# Residue replacements in a nanobody against a DoxX family protein

The starting design is a 112-residue nanobody modelled against a helical face and nearby loops of a DoxX family protein from Actinomycetes.

Target sequence: MFKTTPAQFAARLFPGLFFLDSGLGKFNADKETADYLQGFASVGMPLATKVDSKTFTKALSIAEIATGAALVAPFVPNRVAGAALTAFSAGFMSLYLRAPGVRKEGSLSPTPDGLALAKDSWILGIGAALLLADSDFNKSKRNR

Starting nanobody: EVQLVESGGGLVQAGGSLRLSCVASGIAIEYLSLAWYRQPPGNERDWVATIEGALTAYADSVKGRFTVSRDNAKNTLYLQMNSLEPEDTATYYCWDYDYKIWGQGTLVTVSS

Predicted starting complex, target first:
């Protein structure tokens, strides 16, 4: 069974390390940090306010750590890692589609202030590629 | 060294308006992820508003009355507070998520 190819290594490793770092940074967040994160999340996901901010932030931390671990672990299938990444990027795109001021009027094109959030669509592209374009990698694993 | 300094607090009558300022030093403000908090007398610090790029978010208690903004040329974060109520009386703080630093706070007193 192949552990990685250069393309697979690059496609999963760096997003995985980002998610691990991000999740670890949130695990023991204080109240103020948790309030900030929940407030931000509520713009794209209003149901985020249904729990207290520290519970919300801990759950987010665990989800990010799990996603990052799944991405960097070569024995995790690309479809599993891709599904996790796609789920997170869907949340980012919900924020992009709902937040005022990030898109030009009547368009999906970003304003200068929305550009960073628009670039989170690259993570959606990576997730989709792992789900859909992984047939050759999975075929390699099956031929063992 | 990154520092945040608030100003603009004071005494205002209910229904009035006040604009708070938070000047950043040591880094360009566009690299910060900023928020406003307030601490009513004898109470815990409460989140008020957040701005990062074009994204703004507000606590339910201040939606429609308060507006957060920034001026990158002046390296300053603003909080425009309209229709002030006595319940808005608090020390207001500027906070940065990335460096986890607080300003010293500015007192806002709203009298009836």
């Amino acid at each position: 069974m192949f552990k990685t190819t250069p393309a697979q290594f690059a496609a999963r490793l760096f997003p995985g390390l980002f998610f691990l770092d991000s999740g670890l940074g949130k695990f023991n967040a204080d109240k103020e940090t948790a309030d900030y994160l929940q407030g931000f999340a509520s713009v794209g996901m209003p149901l985020a306010t249904k729990v207290d901010s520290k519970t919300f932030t801990k759950a987010l931390s665990i989800a990010e750590i799990a996603t990052g671990a799944a991405l960097v672990a070569p024995f995790v299938p690309n479809r599993v890692a891709g599904a996790a990444l796609t789920a997170f990027s869907a949340g980012f795109m919900s924020l992009y589609l709902r937040a005022p001021g990030v898109r030009k009027e009547g368009s999906l094109s970003p304003t200068p202030d929305g550009l960073a959030l628009a670039k989170d669509s690259w993570i959606l592209g990576i997730g989709a590629a792992l789900l859909l374009a992984d047939s050759d990698f999975n075929k390699s694993k099956r031929n063992r | 060294e990154v520092q945040l300094v608030e100003s603009g607090g004071g005494l205002v009558q209910a229904g009035g308006s006040l604009r708070l300022s938070c000047v950043a030093s040591g880094i360009a403000i566009e690299y910060l992820s900023l928020a406003w908090y307030r601490q009513p007398p004898g109470n815990e610090r409460d989140w008020v508003a957040t701005i990062e790029g074009a994204l703004t978010a507000y606590a339910d208690s201040v939606k429609g009355r308060f507006t957060v903004s920034r001026d990158n040329a002046k390296n300053t974060l603003y909080l425009q507070m309209n229709s002030l109520e006595p319940e808005d009386t608090a020390t207001y703080y500027c906070w940065d998520y990335d460096y986890k630093i607080w300003g010293q706070g500015t007192l806002v007193t709203v009298s009836s």

Residues are numbered sequentially along each chain, not by an antibody scheme. Target Tyr36 lies against binder Ala35 in CDR1, Thr50 in CDR2, and Trp95 and Tyr97 in CDR3, and hydrogen-bonds to binder Glu52. CDR2 also covers target Phe40, Gly101, Val102 and Asp113, while the framework meets target Lys31, Glu32, Asp35 and Gly39. All structures and outcomes here come from computational prediction, with no laboratory measurement behind them.

## S33D and Y97W

Binder Ser33 in CDR1 grazes target Tyr36, and binder Tyr97 rests on target Thr33, Tyr36 and Leu37. With both replaced, the variant ranks lower than the starting design, which remains the current lead. The new side chains keep the same partners, but binder Trp95 and Lys100 lose target Thr33, possibly because the larger ring displaces its neighbours.

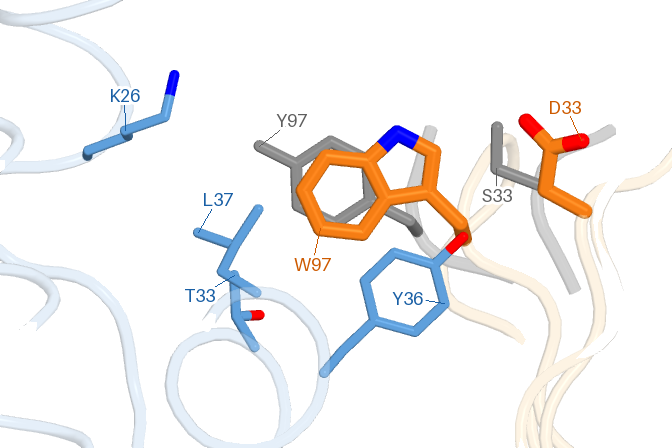
S33D and Y97W, with old side chains gray, new ones orange, and target residues including Thr33, Tyr36 and Leu37 blue. Each close-up shows one of several predicted models, with close polar atoms joined by dashes; only those that persist from model to model count as bonds in the text.

## L34H and A35R

In CDR1, Leu34 brushes target Tyr36 and Ala35 sits against it. Replacing them makes the modelled interface deteriorate sharply. No reliable pose emerges, perhaps because arginine cannot fit the space alanine occupies.

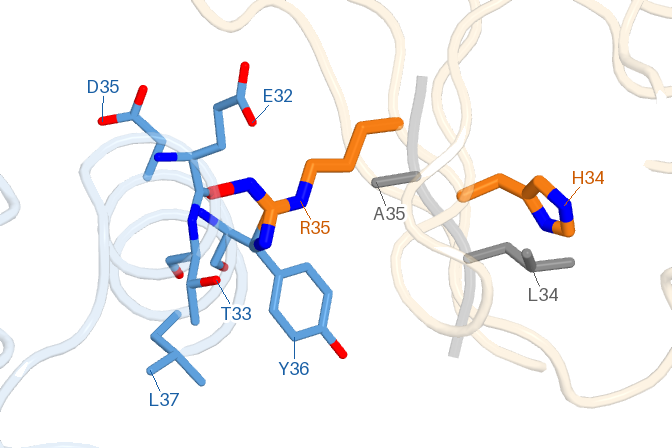
L34H and A35R near target Asp35, Tyr36 and Leu37.

## S33T and G53A

Binder Ser33 and Gly53, in CDR2, only skim target Tyr36 and Asp113, respectively. Predicted affinity is higher with these replacements, and the variant becomes the current lead. Both new residues settle against those partners, suggesting that the added methyl groups fill small gaps. Framework Tyr37 also moves its hydrogen bond from the backbone of target Glu32 to Asp35.

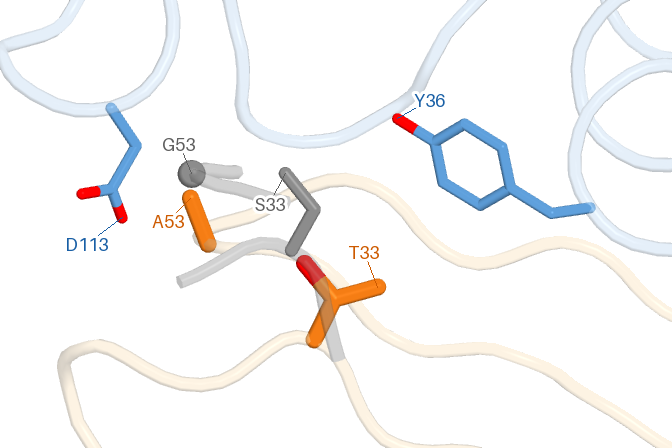
S33T and G53A with target Tyr36 and Asp113.

## E52P, A53F and A54L

Within CDR2, Glu52 hydrogen-bonds to target Tyr36, Ala53 meets target Asp113, and Ala54 meets target Gly101 and Asp113. The variant ranks far below the current lead. It cannot be placed with confidence; proline's inability to make that hydrogen bond and crowding by the two larger side chains are both plausible causes.

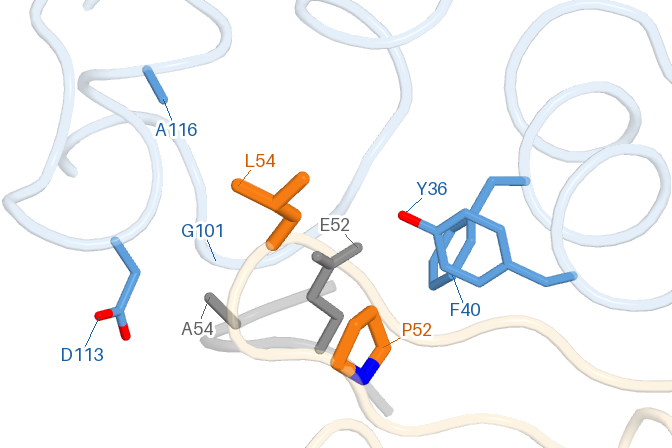
E52P and A54L laid onto the earlier pose, near target Tyr36, Phe40, Gly101 and Asp113.

## L55I and A57F

Further along CDR2, Leu55 contacts target Phe40 and Val102, and Ala57 contacts target Gly39 and Phe40. The pair is predicted to boost binding and is carried forward. Ile55 keeps leucine's partners, while Phe57 additionally reaches target Tyr36 and Val43. Its ring probably suits the nonpolar surface left open at Gly39, although the two replacements are not tested separately.

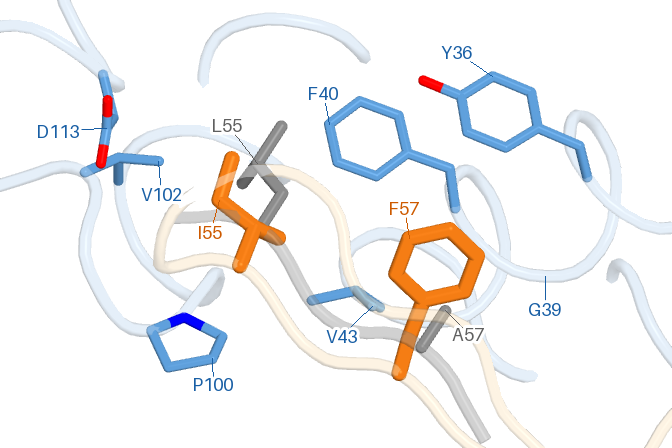
L55I and A57F with target Tyr36, Gly39, Phe40, Val43 and Val102.

## T33E and A54I

Binder Thr33 lies against target Tyr36, and binder Ala54 makes a backbone hydrogen bond to target Asp113. Predicted affinity is much lower after replacement. With no dependable pose, the reason is uncertain: glutamate adds charge near an aromatic ring, and isoleucine may crowd the target's loop.

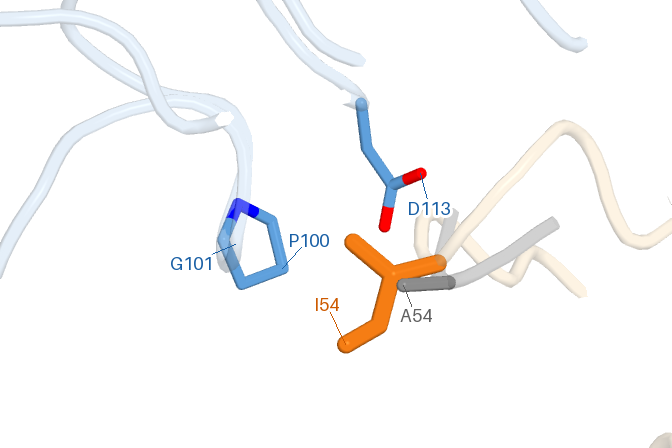
A54I beside target Pro100, Gly101 and Asp113.

## A53G, T56Y and Y97F

Binder Ala53 contacts target Asp113, binder Thr56 hardly reaches target Pro100, and binder Tyr97 now rests on target Glu32 and Tyr36. This variant ranks higher and takes over as the current lead. Tyr56 lies against Pro100, a commonly favorable pairing of rings that may contribute, and Phe97 keeps tyrosine's partners. The restored Gly53 largely releases Asp113, which binder Ile55 now touches.

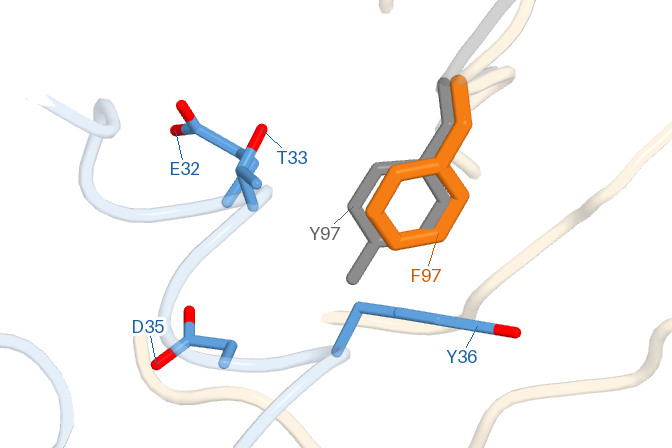
Y97F with target Glu32, Thr33, Asp35 and Tyr36.

## T50A, G53A and I55V

In CDR2, Thr50 touches target Tyr36, Gly53 skims target Asp113, and Ile55 spans target Phe40, Val102 and Asp113. Together the replacements are predicted to diminish binding greatly. The pose shifts, with Val55 now against target Phe40, Val43 and Ala99, and binder Tyr37 leaving target Asp35. Shorter side chains at 50 and 55 may seat the loop less well.

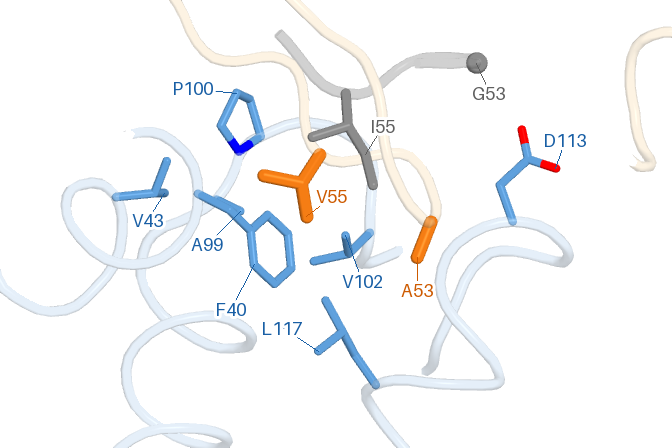
G53A and I55V among target Phe40, Val43, Ala99, Val102 and Asp113.

## T33V, I55Y and F97Y

Binder Thr33 and Phe97 both touch target Tyr36, while binder Ile55 bridges target Phe40, Val102 and Asp113. The modelled interface deteriorates markedly in this variant. Tyr55 lacks the Asp113 contact, but the partners are otherwise unchanged, so the contacts do not explain so large a drop.

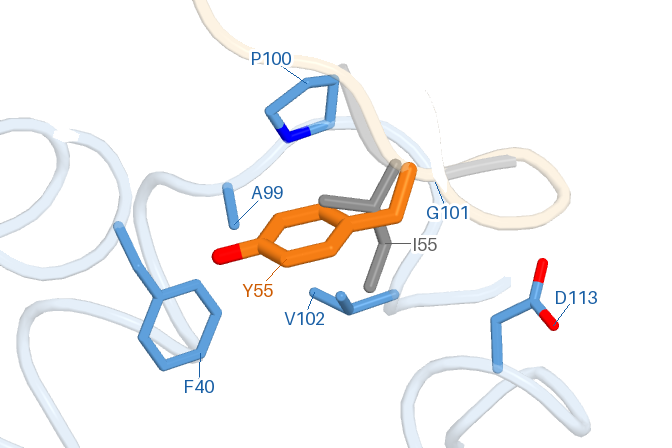
I55Y with target Phe40, Val102 and Asp113.

## I55V, Y56L and K100L

Besides shortening the bridging Ile55, this variant replaces binder Tyr56, on target Pro100, and CDR3 Lys100, salt-bridged to target Asp30. It ranks far lower. No convincing pose is found, which may reflect the combined loss of nonpolar contact and a charge pair.

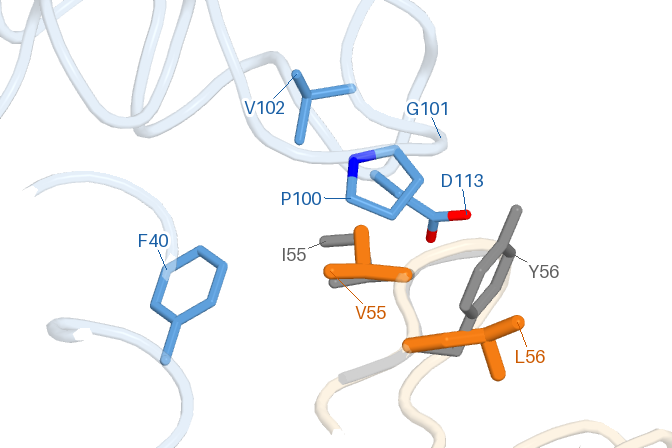
I55V and Y56L overlaid on the earlier pose, near target Phe40, Pro100 and Val102.

## I55N, F57H and K100N

Binder Ile55 and Phe57 share target Phe40, and binder Lys100 pairs with target Asp30. With all three replaced, predicted affinity is far lower. The placement is unreliable; the more polar side chains at 55 and 57 probably suit the hydrophobic patch poorly, and Asn100 cannot form a salt bridge.

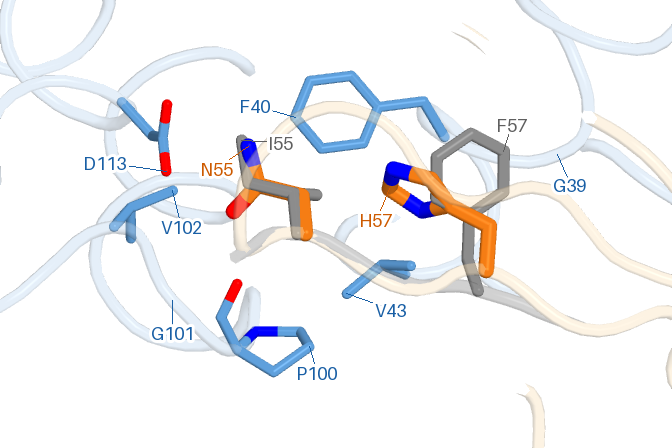
I55N and F57H overlaid on the earlier pose, near target Gly39, Phe40, Val43 and Val102.

## I55E and F57W

Binder Ile55 touches target Asp113 as well as Phe40 and Val102, and binder Phe57 covers target Gly39 and its neighbours. These replacements are predicted to diminish binding severely. No trustworthy pose results. Glutamate may be repelled by Asp113, and tryptophan may be too broad for its site.

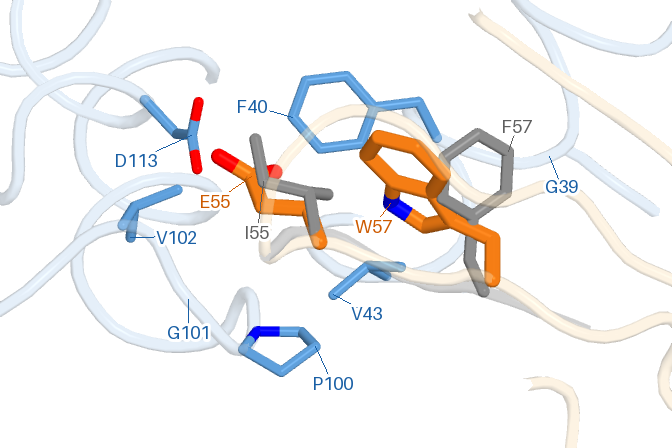
I55E and F57W laid onto the earlier pose, near target Gly39, Phe40 and Asp113.

## Y56Q and F57Y

Binder Tyr56 rests on target Pro100, and binder Phe57 on target Tyr36, Gly39, Phe40 and Val43. The variant ranks much lower than the current lead. Tyr57 retains those partners, but Gln56 makes no lasting contact, and binder Ala54 and Ile55 lose target Gly101 and Asp113, respectively. CDR2 appears to loosen from the target, though the added hydroxyl could also matter.

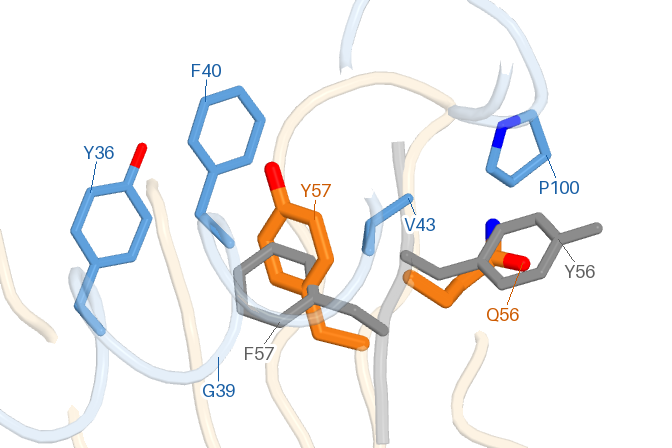
Y56Q and F57Y with target Tyr36, Phe40, Val43 and Pro100.

## E52G and F57Y

Binder Glu52 hydrogen-bonds to target Tyr36, which binder Phe57 also touches. On replacement, the modelled interface deteriorates substantially. Tyr57 gains a hydrogen bond to the Tyr36 backbone, but Gly52 has no stable contact and binder Ile55 leaves target Phe40. The new bond apparently does not offset these losses.

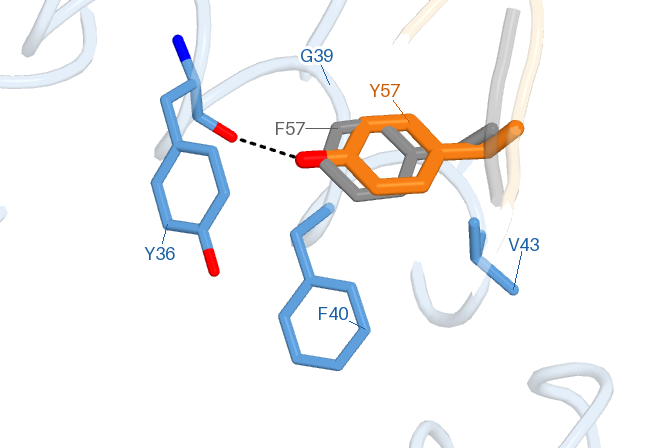
F57Y with target Tyr36, Gly39, Phe40 and Val43.

## Y56T, F57A and F97Y

Binder Tyr56 covers target Pro100, binder Phe57 the patch around target Phe40, and binder Phe97 target Glu32 and Tyr36. Predicted affinity is much lower for this combination. Thr56 and Ala57 only graze the helix, Tyr97 trades Glu32 for target Thr33, and the pose shifts, suggesting that the CDR2 rings help hold it in place.

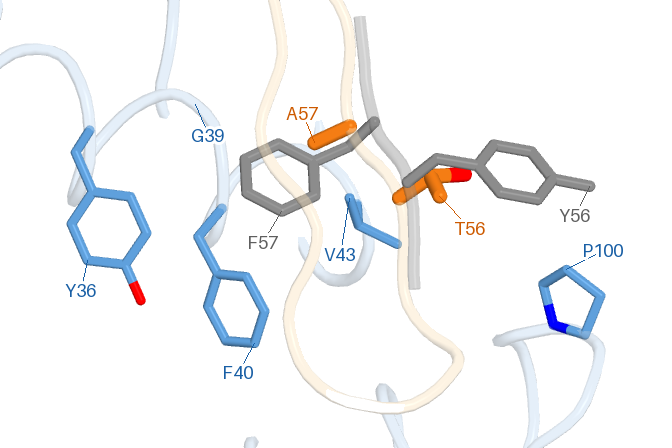
Y56T and F57A near target Gly39, Phe40, Val43 and Pro100.

## F57A and F97Y

Here binder Tyr56 stays, while Phe57 and Phe97, both against target Tyr36, revert to their starting residues. The variant ranks far lower. Ala57 scarcely reaches the helix, the pose shifts, and hydrogen bonds to target Asp35 and Asp113 disappear. Losing the ring at 57 is the likelier cause, but F97Y may share in it.

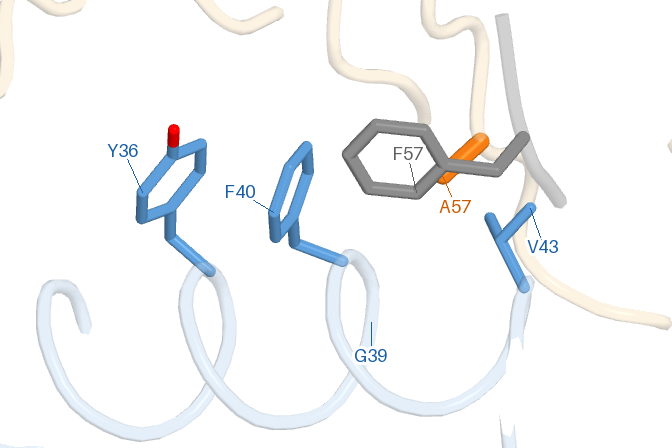
F57A with target Tyr36, Gly39, Phe40 and Val43.

## The final design: S33T, L55I, T56Y, A57F and Y97F

The best design is the lead reached with A53G, T56Y and Y97F, and it ranks far higher than the starting nanobody.

Final sequence: EVQLVESGGGLVQAGGSLRLSCVASGIAIEYLTLAWYRQPPGNERDWVATIEGAIYFYADSVKGRFTVSRDNAKNTLYLQMNSLEPEDTATYYCWDFDYKIWGQGTLVTVSS

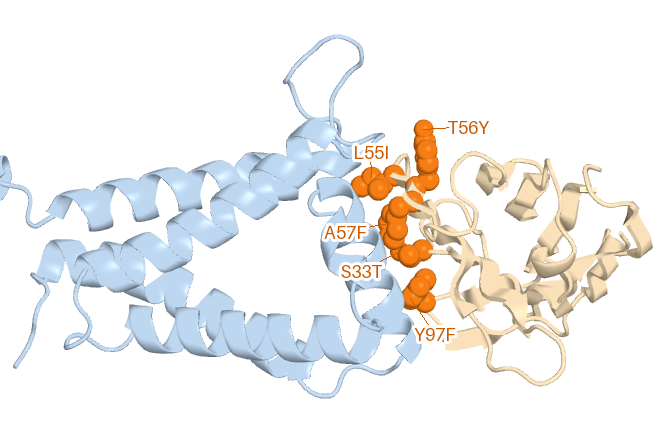
The final complex, with the target pale blue, the binder pale orange, and side chains that differ from the start as orange spheres.

The predictions favor a binder that surrounds target Tyr36 with threonines at 33 and 50, a hydrogen-bonding Glu52, and phenylalanines at 57 and 97. CDR2 appears to carry much of the interface, with Phe57 over target Gly39, Phe40 and Val43, Ile55 between target Phe40 and Val102, and aromatic Tyr56 on target Pro100. Small residues suit 53 and 54, next to target Asp113. Polar contacts complete the site, including binder Tyr37 with target Asp35, binder Asp60 with target Thr49, and binder Lys100 with target Asp30.

Because every variant combines replacements, these preferences are inferences. With that limit, the predictions favor avoiding acidic residues at binder position 33, bulk at 35, 53 and 54, loss of Glu52, smaller or more polar residues at 55, and departures from the final aromatic residues at 56, 57 and 97.